# Designing a minibinder against an McjB domain protein

The target was the microcin J25-processing protein McjB C-terminal domain-containing protein from Microbacteriaceae, possibly a single domain of it.

Target sequence: MEWKAAQWTAQEAVDAMLSMPYEPSRNFKTIWPSMWCEFASIAIAEALRVRALGDWTFVQAGRPGETSGHAWLEYPSDSGKVEYSIDATLHQFARYDEPYFGPGRTPAAAEFTTTNFKGAWRDWPALSFQPLCYAFADATLRQMGEFN

Starting binder sequence: MSLSDLPVEEIATLAGLLQELAYSEDPDVSAVARLEGGTVITARRTGDIIRIVVRAPDRPDAVFEFDISASFRR

Every structure and binding effect described here was predicted by computation, not measured.

## The binder's terminal loops

The first round made the substitution Ser71Arg in the binder's C-terminal loop, where serine only grazed the target's Ala126 and Phe129. The variant was predicted to bind about as tightly as the starting design, which remained the working design. Arginine formed a salt bridge with the target's Glu38 and lay against Phe129, but the binder's Gln19 and Arg74 each lost a packing contact. The gains and losses may have cancelled.

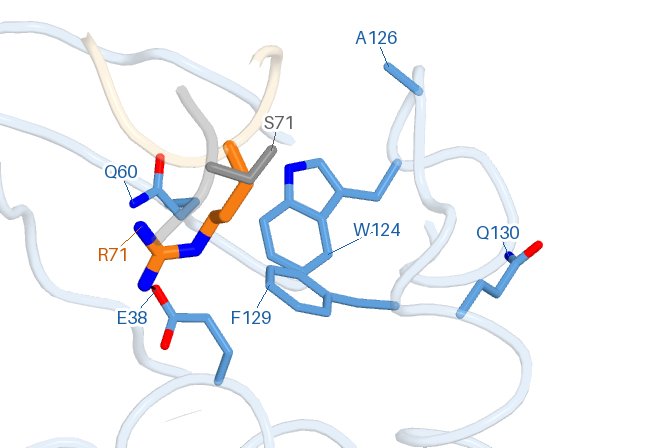
Ser71Arg near the target's Glu38, Ala126 and Phe129, with the old side chain in gray, the new one in orange and target residues in blue. Dashes in these pictures mark polar contacts in a single prediction; the text goes by what most predictions agree on, which may be fewer bonds.

Next, Ser4Thr altered the N-terminal loop, where serine brushed the target's Tyr134, Ala135, Asp138 and Arg142. The predicted effect was enhanced binding, and this variant became the working design. Threonine packed against Tyr134, Ala135 and Asp138. Its extra methyl group probably filled a small gap against this target helix, while the hydroxyl kept the position polar.

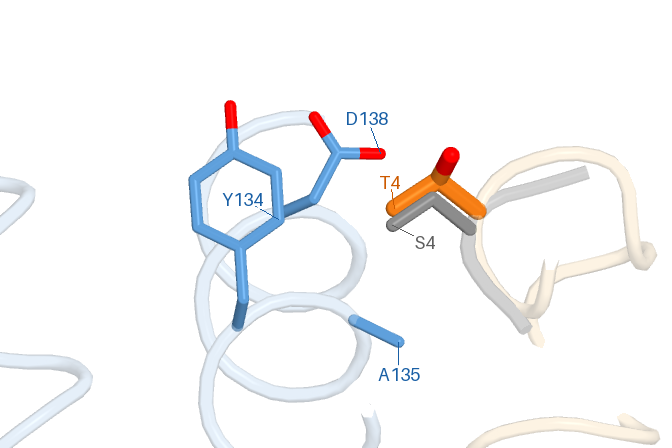
Ser4Thr beside the target's Tyr134, Ala135 and Asp138.

## Around the target's Leu132 and Met35

Leu14Ile changed a residue in the binder's first helix that scarcely reached the target's Leu132. Computed binding was about as strong as in the working design, and leucine was kept. Isoleucine did pack against Leu132, but exchanging one nonpolar isomer for another apparently added too little to matter.

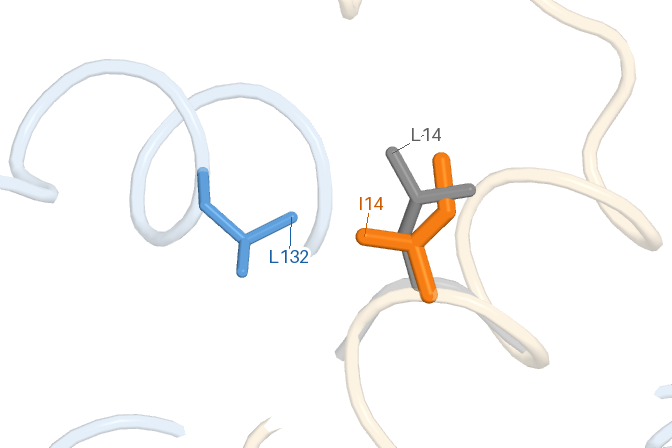
Leu14Ile beside the target's Leu132.

Leu3Val shortened a binder loop residue that rested on the target's Pro131 and Leu132. Once it was made, the modelled interaction weakened, so it was dropped. Valine kept both contacts and added the target's Ala135, but the binder's Leu6 lost its backbone hydrogen bond to the target's Arg142. A differently shaped side chain may have reseated the loop at the expense of that bond.

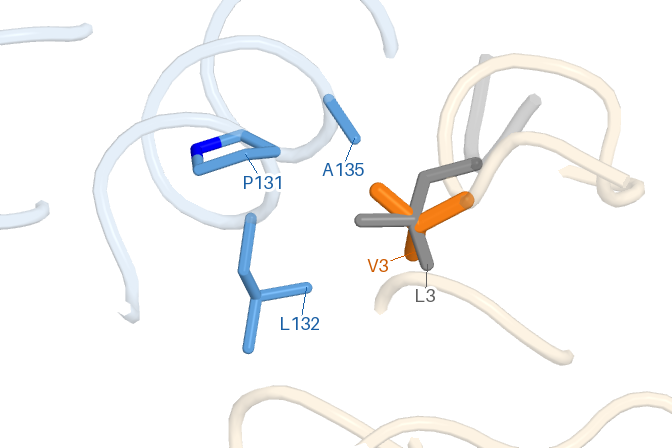
Leu3Val with the target's Pro131, Leu132 and Ala135.

Tyr23Arg replaced a binder ring that lay against the target's Met35. The variant was predicted to bind more loosely than the working design and was set aside. Arginine still touched Met35, and the binder's Phe72 gained a contact with the target's Trp124, so the contacts alone did not explain the decline. Methionine may pair better with an aromatic face than with a flexible, charged chain.

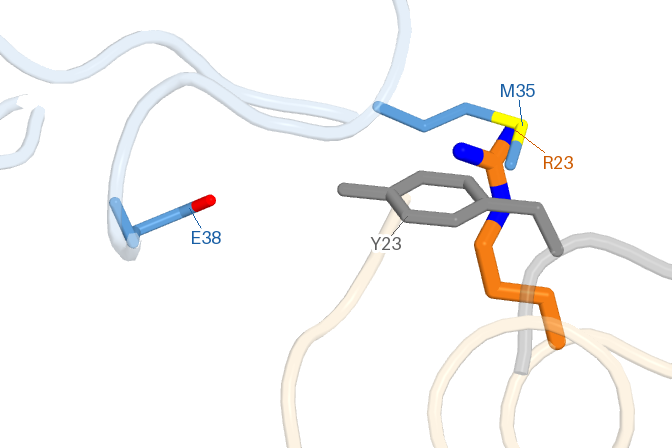
Tyr23Arg near the target's Met35 and Glu38.

Leu18Ile fell in the binder's first helix, where leucine contacted the target's Phe129 and Leu132. This variant was predicted to bind less tightly than the working design and was not kept. Isoleucine held on to Leu132 but lost Phe129. Because it branches close to the backbone, it probably placed too little bulk far enough out to span both residues.

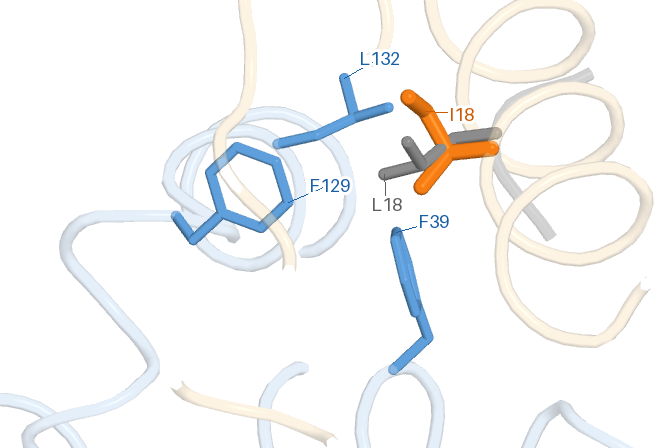
Leu18Ile among the target's Phe39, Phe129 and Leu132.

## Contacts with the target's loops

Asp67Tyr changed a residue in the binder's fourth strand that made a backbone hydrogen bond to the target's Ser128. The computed result was impaired binding, and aspartate stayed. The hydrogen bond survived, and the ring found no additional partner. The binder's Glu20 stopped packing against the target's Arg26, but that distant change offered no clear explanation.

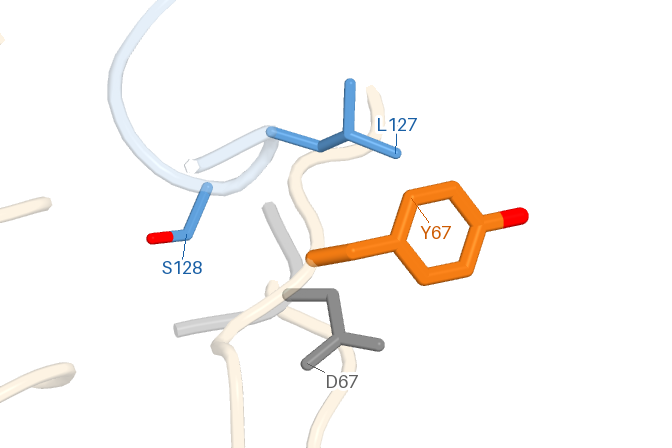
Asp67Tyr beside the target's Leu127 and Ser128.

Glu20Arg reversed the charge of a binder helix residue that packed against the target's Arg26 and formed a salt bridge with it. Predicted binding was weaker than in the working design, which was retained. The new arginine made no stable contact with the target, and the binder's Leu17 also lost touch with Arg26. Replacing an attractive pair with two positive charges was the likely cause.

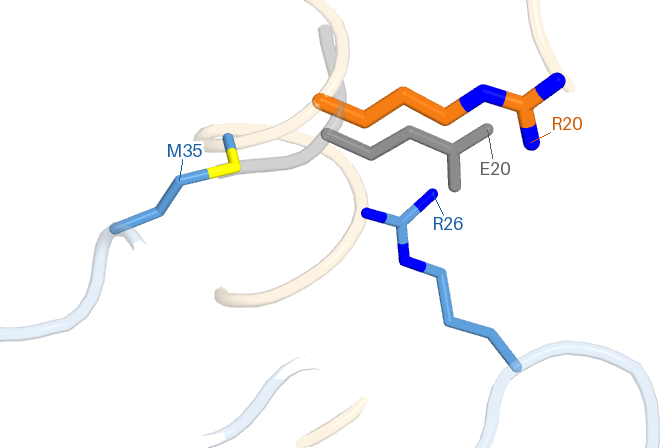
Glu20Arg near the target's Arg26 and Met35.

Leu18Met returned to the binder leucine that spanned the target's Phe129 and Leu132. With this substitution the modelled interaction was essentially preserved, and the working design stayed as it was. Methionine maintained both contacts, which suggested that its long, flexible chain supplied the reach that isoleucine lacked.

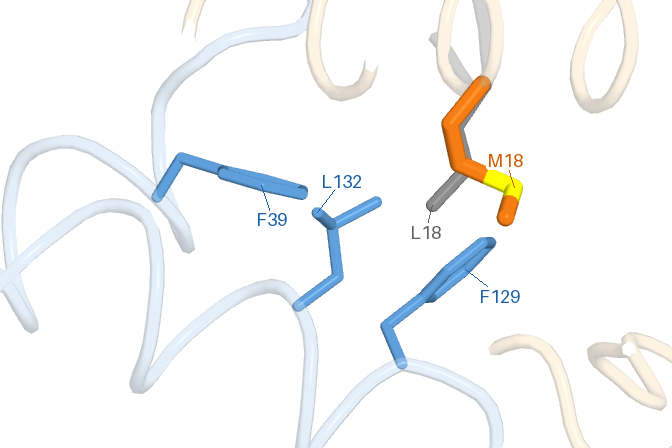
Leu18Met among the target's Phe39, Phe129 and Leu132.

Glu9Leu removed a charge early in the binder's first helix, where glutamate lay against the target's Pro21. The prediction pointed to looser binding than in the working design, so glutamate was kept. Leucine touched both Pro21 and the target's Tyr22, yet the added contact did not translate into a benefit. The site may be exposed enough to suit a polar residue, although the contacts left the reason open.

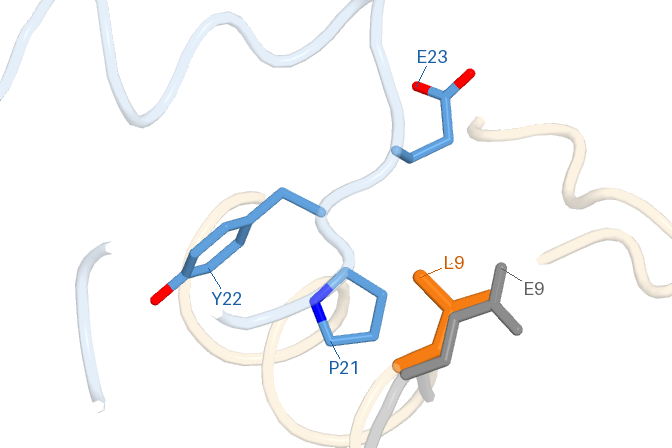
Glu9Leu beside the target's Pro21, Tyr22 and Glu23.

## The target's hydrophobic face

Phe66Ile removed a ring in the binder's fourth strand that packed against the target's Phe129 and Leu132. The variant was expected to bind less tightly than the working design and was discarded. Isoleucine only skimmed the target's Ser128 and Leu132 and no longer met Phe129. It was evidently too short to cover the patch, despite being hydrophobic.

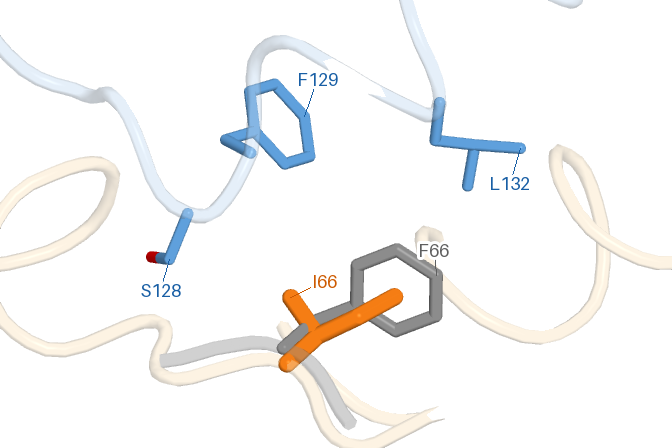
Phe66Ile near the target's Ser128, Phe129 and Leu132.

Leu18Phe placed a ring where the binder's leucine met the target's Phe129 and Leu132. What followed was a predicted gain in binding, and the variant, which also carried Thr4, became the working design. Phenylalanine kept both contacts and reached the target's Phe39 as well. The binder's Leu3 and Leu14 also settled against the target's Ala135 and Leu132, respectively. The ring probably filled space between two target aromatics that leucine had left open. Glu20 of the binder lost its packing against the target's Arg26 here too, though not its salt bridge, so that packing seemed dispensable.

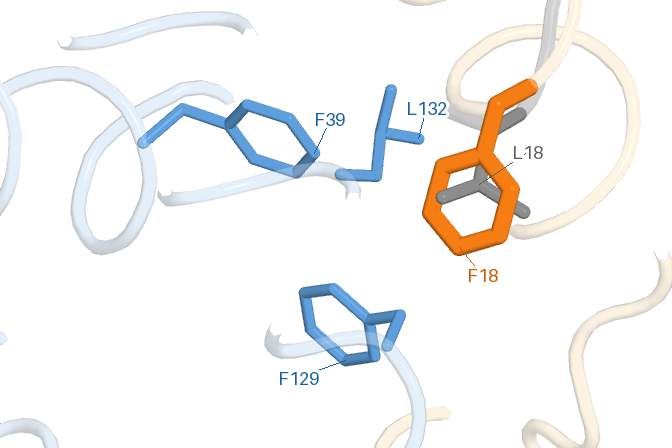
Leu18Phe among the target's Phe39, Phe129 and Leu132.

Gln19Trp enlarged the next residue in the binder helix. Glutamine had hydrogen-bonded to the backbone of the target's Met35 and packed against its Trp36 and Phe39. Computed binding was weaker than in the working design, and the substitution was rejected. Tryptophan touched the target's Phe28, Trp36, Phe39 and Phe136, but the hydrogen bond disappeared, as did the contact between the binder's Ala15 and Trp36. The wider aromatic contact apparently could not repay the lost polar bond and possible crowding.

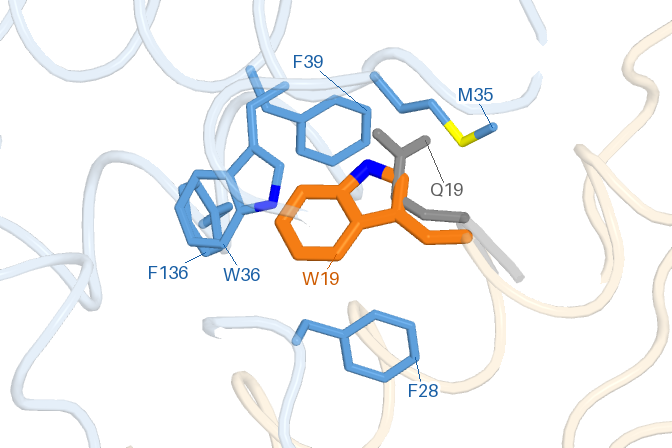
Gln19Trp among the target's Phe28, Met35, Trp36, Phe39 and Phe136.

Ile11Gln introduced a polar group where the binder helix pressed on the target's Ala135 and Ala139. Once it was made, the predicted interaction was severely undermined, and isoleucine was retained. The variant could not be placed reliably on the target, so its contacts were unknown. A plausible reason is that two alanine methyl groups offer no hydrogen-bonding partner to a buried amide.

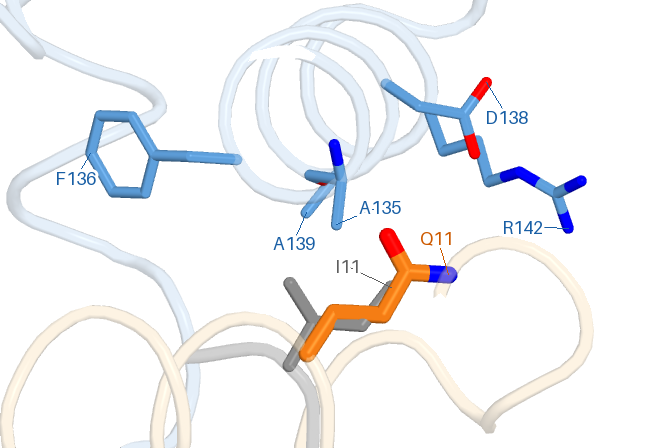
Ile11Gln near the target's Ala135, Phe136, Asp138, Ala139 and Arg142.

Leu3Phe enlarged the binder loop residue that now touched the target's Pro131, Leu132 and Ala135. The variant was predicted to be far looser than the working design and was abandoned. The ring kept all three contacts, while the binder's Thr4 lost Ala135, a small change for so large a decline. Taken with the valine result, this suggested that the loop depended on leucine's particular size and shape.

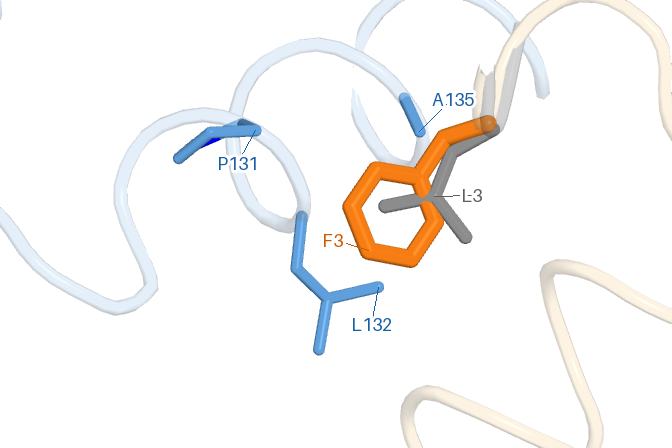
Leu3Phe with the target's Pro131, Leu132 and Ala135.

Leu14Ile was tried again, now with Phe18 present and the binder's Leu14 already packed against the target's Leu132. The variant was predicted to bind about as tightly as the working design, which was left unchanged. Isoleucine made the same contact, so the position appeared to accept either isomer in both backgrounds.

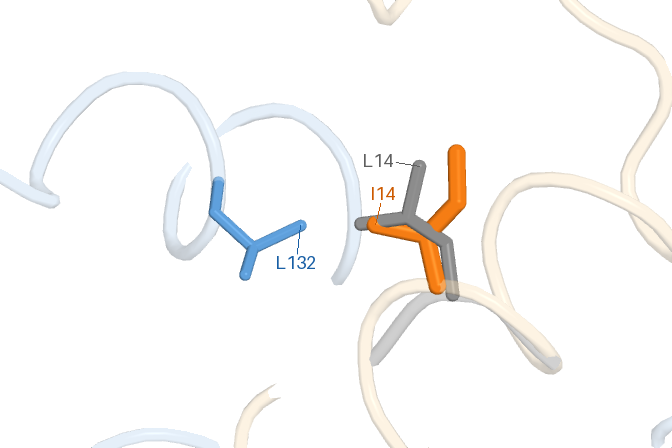
Leu14Ile beside the target's Leu132, in the binder carrying Phe18.

## What this target wants from a binder

The best design overall was Ser4Thr/Leu18Phe. It was predicted to bind far more tightly than the starting design, with a confidently modelled interface.

Final binder sequence: MSLTDLPVEEIATLAGLFQELAYSEDPDVSAVARLEGGTVITARRTGDIIRIVVRAPDRPDAVFEFDISASFRR

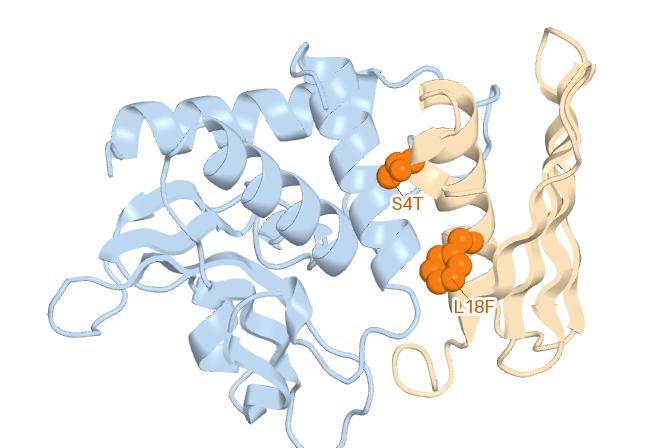
The final complex, with the target in pale blue, the binder in pale orange and the Ser4Thr and Leu18Phe side chains as orange spheres.

The predictions favored close nonpolar coverage of the target's Phe39, Phe129 and Leu132. Phenylalanine served best at binder positions 18 and 66, and either leucine or isoleucine served at 14. Along the target helix from Pro131 to Ala139, they favored leucine at binder position 3, threonine at 4 and nonpolar isoleucine at 11.

Around these contacts, the predictions favored the binder's Gln19 for its hydrogen bond to the target's Met35 backbone, Glu20 for its salt bridge with the target's Arg26, and an aromatic Tyr23 against Met35. The binder's acidic Glu9 and Asp67 were also preferred to the hydrophobic replacements tried, for less clear reasons.

The changes to avoid, on these predictions, were above all a polar side chain at binder position 11 and a ring at 3. Also disfavored were valine at 3, isoleucine at 18 or 66, tryptophan at 19 and arginine at 20 or 23. Touching more target residues was not enough by itself: both favored substitutions added packing while preserving the existing hydrogen bonds and salt bridge.